User: How can an antibody grip a site made largely of loops, where exposed backbone and acidic side chains lie beside a few oily ones? The target is a PDZ domain-containing protein from Schistosoma, possibly just one domain of it.

Target: MKESAESQYHRARLCHLKLWPNFSGYGFSLRTDSFKHEHKVENVEPLSPSESGGLLNEDIILMVNNKTVDRLSHTDVVKVIKERSDVELLVAQPKDLAYFRKFPDVISAAIKNPIRCETSEEVIYTF

Starting antibody Fv: VH: EVQLVQSGAEVKKPGASVKVSCKASGYGVGSRETHWVRQAPGQGLEWMGRINTYSGDTNYAQKFQGRVTMTRDTSISTAYMELSRLRSDDTAVYYCARNQLLYWGQGTLVTVSS VL: QSVLTQPPSVSEAPRQRVTISCSGSSSNIGASNVHWYQQLPGKAPKLLIYYNNKRLAGVSDRFSGSKSGTSASLAISGLQSEDEADYYCAAIDKSLNAWVFGGGTKLTVL

In silico complex, binder last:
């Protein structure tokens, strides 16, 4: 009961980012902590594909295009992110990730049933 | 942060044309679009159109079709708006703006008087 | 005759709360996000609220936005004299394929 109620509030997010013809890149920076093997989202630009796609500052990237990234270098993660005109980022805020690590049976459900969000087509249509 | 600096004020006669420039500088903004918005004295804001400064593609508000031309020079990070066959009701402050109207230039007063 | 309708003026006492309405249609506010601008006398417009309710960094939390159906609202609490300005709502109109603005609202702090 208590674990089920808390897991309802602690979910990963699957952000499907799409490039806009009128915007260079996705509009976020990547910071890698090689000691922790963590790749963190920083500097999400306002009114960018990243913000539109639900990406938040301090998000930890767990997967890029359904592949884990904890063993990849900064350069390798950037390369994978830039491979195509879209990318799916499975992310979690540090507080949610800490919760998942405390309860391993919850982490599988949170990863397999993330909150889905994606870059809006509104800007693409108009411009 | 992006800064947009526009050319100086202009005085024109009816029937002439005006070309306003907008130079972009700064870091951290991915947007490739420059919009033009005008404001007649004591009036509200009116969107005129936009240009993709990378591709050169344009989209104009229907009111200005046939009178407005938007161009850019990527080598100096500058966008231009030219309005032809000016009339007295074109007197306004003309603004450039970028990134879905997040960043604005200081405005350029264009006065059309006979 | 702006596409979006705002009251021409509103006024309220210091430290009080005011709301500014913005009325549109299914082709603009009903289909697109609403943005709010502050324009001080002699200055360019300044974005305050985007995507209906998101505050731009550096904008006081006294400002908030909301959207319901084809209407939107900007609320300003704890009014201060520096809040005196013109306020504009804006949205993309999908029928016109253009940005559209409200006519602006002059806020006076009594």
């Amino acid at each position: 009961m208590k674990e089920s109620a808390e897991s309802q509030y602690h979910r990963a997010r699957l952000c499907h980012l799409k490039l806009w013809p009128n915007f260079s890149g996705y509009g976020f920076s990547l910071r890698t902590d090689s000691f922790k093997h963590e790749h963190k989202v920083e500097n999400v630009e306002p009114l960018s594909p990243s913000e539109s796609g639900g990406l938040l500052n301090e998000d930890i990237i767990l997967m890029v295009n359904n592949k884990t990234v904890d063993r990849l270098s900064h350069t390798d993660v950037v390369k994978v992110i830039k491979e195509r005109s879209d990318v799916e980022l499975l992310v979690a805020q540090p507080k949610d990730l800490a919760y998942f690590r405390k309860f391993p049976d919850v982490i599988s459900a949170a990863i397999k049933n993330p909150i889905r969000c994606e870059t809006s087509e509104e800007v693409i249509y108009t411009f | 942060e992006v800064q947009l600096v526009q050319s100086g004020a202009e005085v024109k006669k009816p029937g002439a044309s005006v070309k306003v420039s907008c130079k972009a500088s700064g870091y951290g903004v991915g947007s490739r679009e420059t919009h033009w918005v005008r404001q007649a004295p004591g009036q509200g804001l009116e969107w005129m159109g936009r240009i993709n400064t990378y591709s050169g593609d344009t989209n104009y508000a229907q009111k200005f079709q046939g009178r407005v031309t938007m161009t850019r020079d990527t080598s100096i990070s500058t966008a231009y708006m030219e309005l032809s066959r000016l009339r007295s009701d074109d007197t306004a402050v003309y603004y450039c703006a970028r990134n879905q109207l997040l960043y604005w230039g200081q405005g350029t007063l264009v006065t059309v008087s006979s | 005759q702006s596409v979006l309708t705002q009251p021409p003026s509103v006024s309220e006492a210091p430290r009080q709360r005011v709301t500014i309405s913005c009325s549109g249609s299914s082709s603009n506010i009903g289909a697109s996000n609403v943005h709010w601008y502050q324009q001080l006398p002699g200055k360019a417009p300044k974005l305050l609220i985007y995507y209906n309710n998101k505050r731009l960094a550096g904008v006081s939390d006294r400002f908030s936005g909301s959207k319901s159906g084809t209407s939107a609202s900007l609320a300003i609490s704890g009014l201060q004299s520096e809040d005196e300005a013109d306020y504009y709502c804006a949205a993309i109109d999908k029928s016109l394929n253009a940005w559209v603005f409200g006519g602006g609202t002059k806020l006076t702090v009594l």

Expert: It must replace the hydrogen bonds that polar groups make with water while covering the oily surfaces. The structures and outcomes here are all predictions, untested by experiment. Numbering runs sequentially along each chain.

At the start, heavy-chain G30, R32, E33 and N52 meet the target's P21–S24 loop. Heavy-chain CDR-H3 and light-chain Y50, Y51 and L56 gather around target P46 and L47, while light-chain N33 hydrogen-bonds to target E122.

User: What happens with heavy-chain N52Q and light-chain I92Y?

Expert: This candidate is predicted to destabilize the complex severely. N52, in CDR-H2, hydrogen-bonds to the backbone of target P21, while I92, in CDR-L3, makes no lasting contact. A longer amide or a bulky ring may fit poorly, but the candidate has no reliable pose to show this. The start remains the running best.

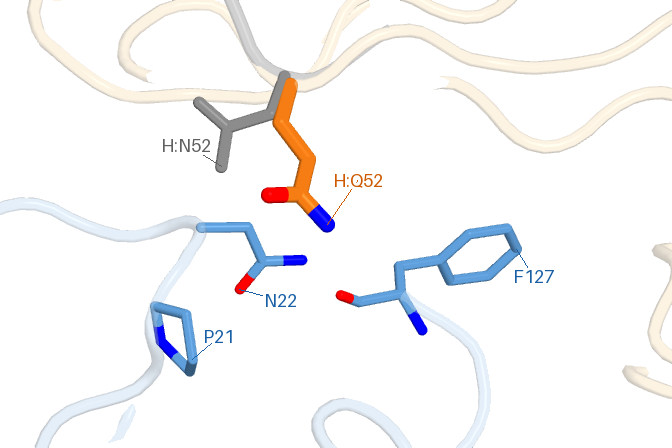
Heavy-chain N52Q overlaid on the earlier pose near target P21, N22 and F127, with old side chains gray, new ones orange and the target blue. In every panel, a dashed line is a polar contact in that particular model; some don't hold up in repeat predictions, and the text doesn't count them.

User: And heavy-chain G30S and Q100E with light-chain I92R?

Expert: These are predicted to boost binding. In CDR-H1, S30 keeps glycine's backbone bond to target S24, and adds contact with F23 and a hydrogen bond to E45. In CDR-H3, E100 still lies against target L47 and gains a hydrogen bond to N22. R92 reaches target E122, V123, T126 and F127, hydrogen-bonding to T126; a long, positive side chain plausibly suits this acidic stretch.

Heavy-chain N99 loses its bond to target P46, but light-chain S32 and Y51 gain contacts. No swap can take sole credit, and all three enter the running best.

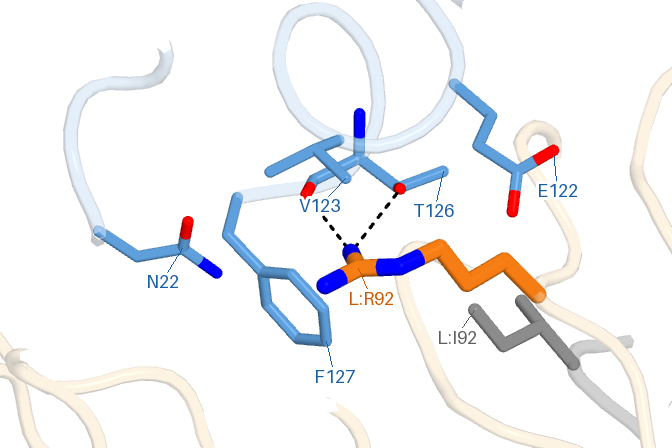
Light-chain I92R with target N22, E122, V123, T126 and F127.

User: What about heavy-chain E33N and E100D with light-chain R92Y?

Expert: Affinity is expected to fall sharply, and no dependable pose emerges. Both glutamates hydrogen-bond to target N22 in the running best, and shorter side chains may struggle to hold it as well. Tyrosine also lacks the charge and flexibility that R92 brings to target E122 and T126. The running best stands.

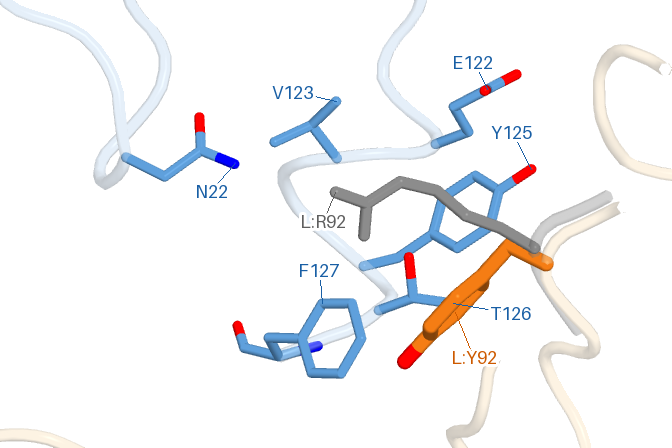
Light-chain R92Y overlaid on the earlier pose near target N22, E122, V123, Y125, T126 and F127.

User: How does heavy-chain E33S fare with light-chain Y51A and A98V?

Expert: The set is predicted to be very harmful and is dropped. Serine may fall short of target N22, and alanine removes the CDR-L2 ring covering target L47, E51 and S52. A98 only grazes target F127. With the candidate's placement uncertain, these explanations are inferences.

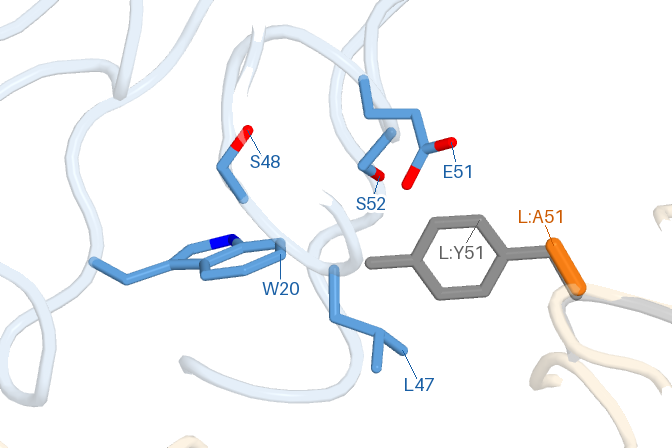
Light-chain Y51A overlaid on the earlier pose near target W20, L47, S48, E51 and S52.

User: Suppose heavy-chain S31Q joins light-chain Y50N and Y51R?

Expert: Binding is predicted to diminish greatly, with no trustworthy pose, so none is kept. S31 only brushes target N22 and F23, but framework residue Y50 both rests against target L47 and hydrogen-bonds to E51. Replacing both tyrosines with polar, nonaromatic residues probably leaves that leucine poorly covered.

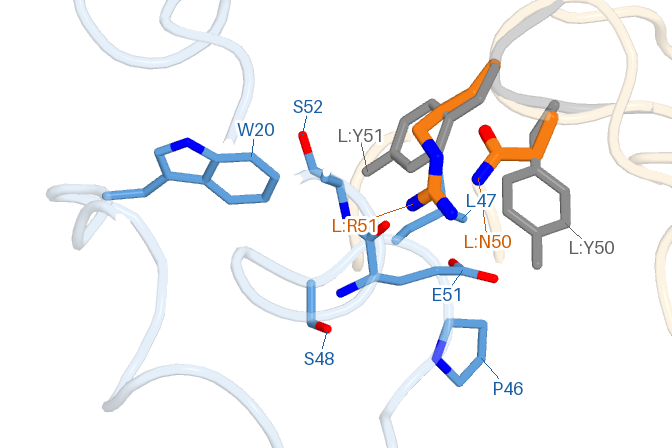
Light-chain Y51R and Y50N overlaid on the earlier pose near target W20, P46, L47, S48, E51 and S52.

User: What do heavy-chain G28D and R32K do?

Expert: They are predicted to be harmless, with no clear gain, so the running best is unchanged. G28 skims target E45, while D28 has no consistent contact. K32 repeats arginine's backbone bond to target N22 and its contacts with N22, F23 and S24, suggesting that arginine's tip is dispensable. Heavy-chain N52 loses its bond to target P21 at little apparent cost.

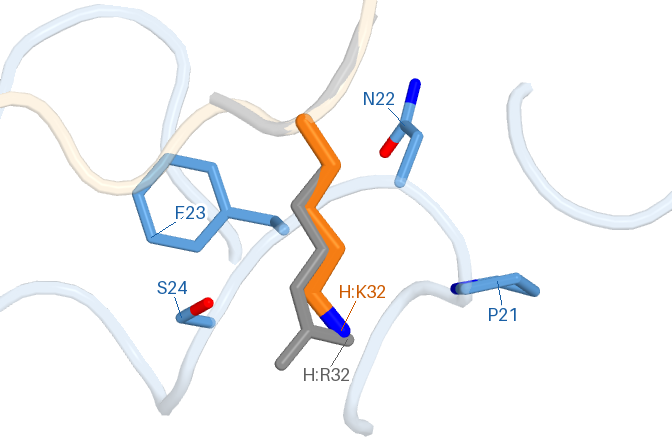
Heavy-chain R32K with target P21, N22, F23 and S24.

User: And light-chain Y50I with K54L?

Expert: The pair is expected to reduce affinity greatly and is set aside. Isoleucine is oily enough for target L47 but cannot reproduce tyrosine's hydrogen bond to E51. K54L also removes a positive charge from the fringe of that glutamate. Either could matter, and the pose is too uncertain to tell.

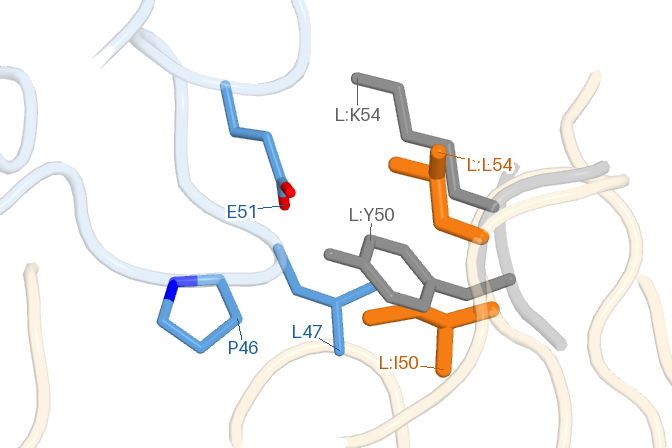
Light-chain Y50I and K54L overlaid on the earlier pose near target P46, L47 and E51.

User: What about light-chain H35M with Y50N?

Expert: A large destabilization of the complex is predicted, again without a settled pose, and the running best stays. H35 makes only glancing contact with target L47 and E122. Asparagine can hydrogen-bond, but probably lacks the reach and broad face with which Y50 engages target E51 and L47.

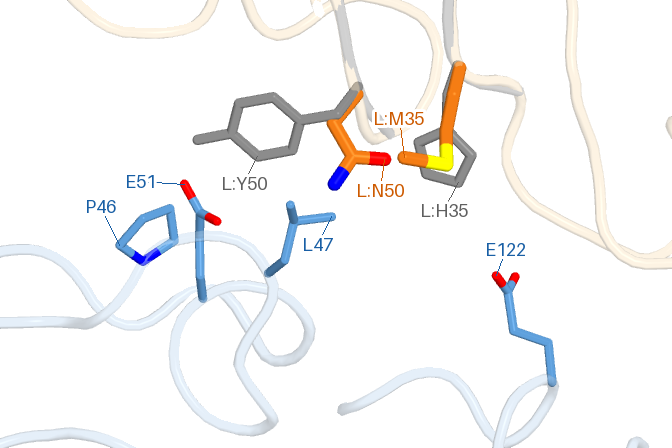
Light-chain Y50N and H35M overlaid on the earlier pose near target P46, L47, E51 and E122.

User: How about heavy-chain E33D with light-chain Y51R and A98I?

Expert: This candidate is predicted to diminish binding steeply and is not carried forward. D33 preserves the bond to target N22. R51 still touches target L47 and forms a salt bridge with E51, but no longer lies against S52. I98 loses alanine's faint contact with target F127.

On the heavy chain, R32 gains a bond to target P21 as N52 loses its own, H35 leaves F127, and E100 leaves L47. The lost packing may outweigh the salt bridge, so an attractive charge pair is no guarantee.

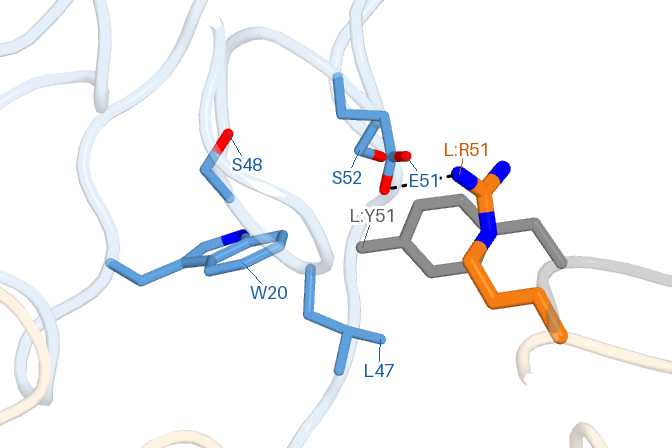
Light-chain Y51R with target W20, L47, S48, E51 and S52.

User: What follows from heavy-chain R50L and L102T?

Expert: They are predicted to be strongly harmful, and both are discarded. R50, in CDR-H2, lies against target F127, and L102, in CDR-H3, against L47. Shorter replacements could open gaps at both places, and threonine is more polar, though no credible pose confirms this.

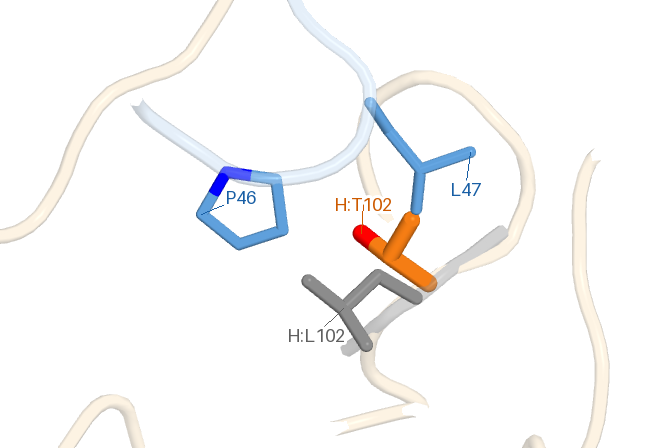
Heavy-chain L102T overlaid on the earlier pose near target P46 and L47.

User: And heavy-chain N99S with light-chain R92E and D93L?

Expert: Affinity is expected to drop markedly, leaving the running best in place. N99 and D93 only brush target L47 and T126, respectively. R92E reverses a charge beside target E122 and removes arginine's hydrogen-bond donors near T126. Repulsion is plausible, but the pose is unresolved and the swaps cannot be separated.

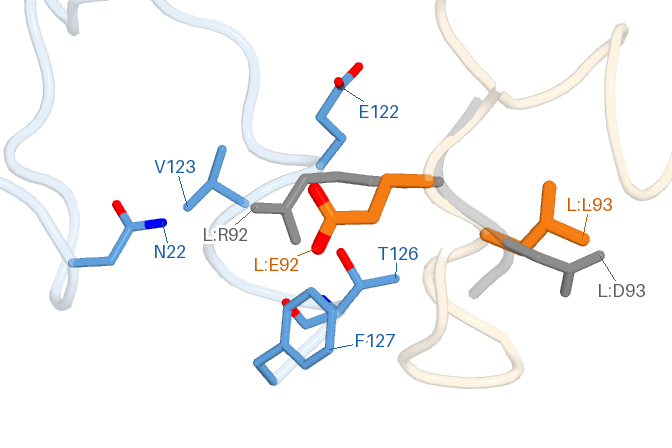
Light-chain R92E and D93L overlaid on the earlier pose near target N22, E122, V123, T126 and F127.

User: What about heavy-chain R32L with light-chain S32N and Y51F?

Expert: Together they are predicted to stabilize the complex, and they join the running best. L32 keeps the backbone bond to target N22 and the contacts with N22, F23 and S24, so charge seems unnecessary there. N32, in CDR-L1, stays against target E122 and adds a hydrogen bond to Y125. F51 covers target L47, E51 and S52 as tyrosine does, suggesting that the ring matters more than the hydroxyl. Which swap drives the gain is unclear.

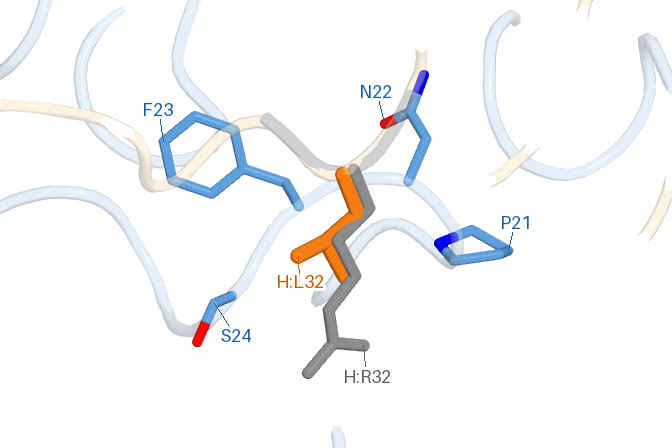
Heavy-chain R32L with target P21, N22, F23 and S24.

User: How do heavy-chain V29S and S31H fare?

Expert: The pair is predicted to be helpful and is carried forward. V29 has no stable contact, whereas S29 offers a hydroxyl that bonds to target E45. S31 scarcely meets the target, but the larger H31 rests against F23 and L47 and hydrogen-bonds to the backbone of P46, linking two target loops.

Light-chain N97 also gains contact with target T126. These additions seem to outweigh heavy-chain H35 and W47 leaving F127 and N52 losing its bond to P21.

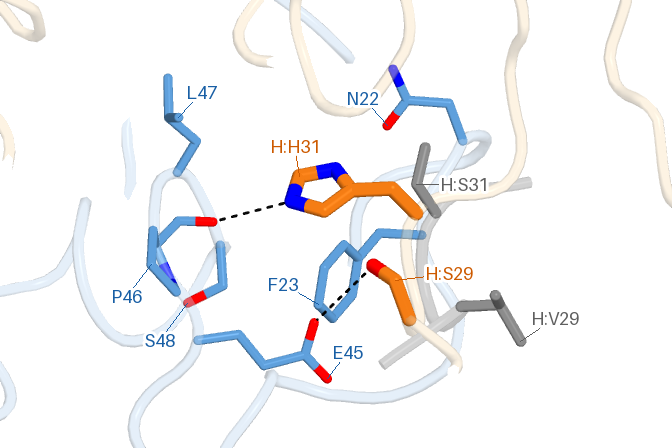
Heavy-chain S31H and V29S with target N22, F23, E45, P46, L47 and S48.

User: And heavy-chain S30H with light-chain Y50L?

Expert: They are predicted to destabilize the complex badly, with no convincing pose, and are not kept. S30 nestles against target F23 and S24 and bonds to E45 through both backbone and side chain, so histidine may crowd it. Leucine cannot supply Y50's hydrogen bond to target E51.

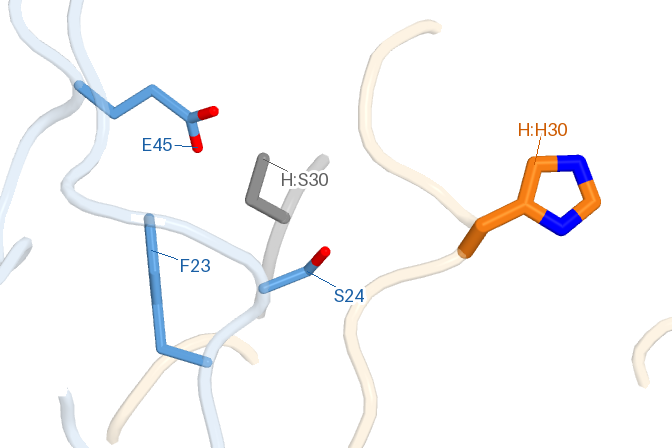
Heavy-chain S30H overlaid on the earlier pose near target F23, S24 and E45.

User: Which design is best overall, and what does this target want?

Expert: The best carries heavy-chain V29S, G30S, S31H, R32L and Q100E with light-chain S32N, Y51F and I92R. It is predicted to bind far better than the start, with a confidently modelled interface.

Final design: VH: EVQLVQSGAEVKKPGASVKVSCKASGYGSSHLETHWVRQAPGQGLEWMGRINTYSGDTNYAQKFQGRVTMTRDTSISTAYMELSRLRSDDTAVYYCARNELLYWGQGTLVTVSS VL: QSVLTQPPSVSEAPRQRVTISCSGSSSNIGANNVHWYQQLPGKAPKLLIYFNNKRLAGVSDRFSGSKSGTSASLAISGLQSEDEADYYCAARDKSLNAWVFGGGTKLTVL

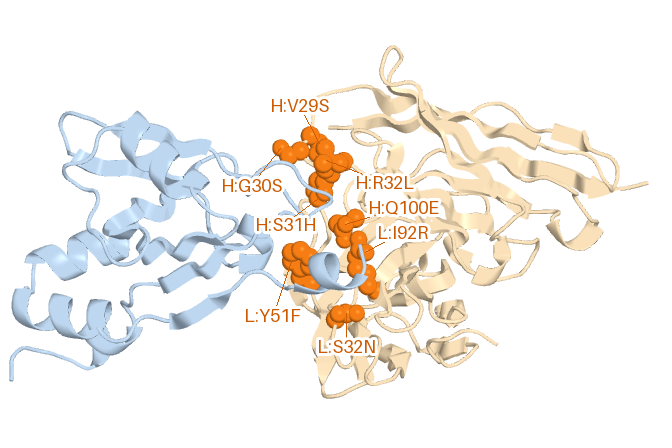
The whole final complex, with the target pale blue, the binder pale orange and side chains that differ from the start as orange spheres.

On the heavy chain, the predictions favor small hydroxyl side chains at 29 and 30 for target E45, histidine at 31 between F23 and L47, and glutamates at 33 and 100 for N22. Position 32 works through backbone bonding and packing, and accepts leucine. L102 covers target L47, and R50 meets F127.

On the light chain, they favor tyrosine at 50 and an aromatic ring at 51 for target L47 and E51, asparagines at 32 and 33 beside E122, and arginine at 92 for E122 and T126.

They argue against replacing light-chain Y50, removing the ring at light-chain 51, putting tyrosine or an acid at light-chain 92, or shortening heavy-chain E33. Every swap comes with others, so these preferences rest on combinations.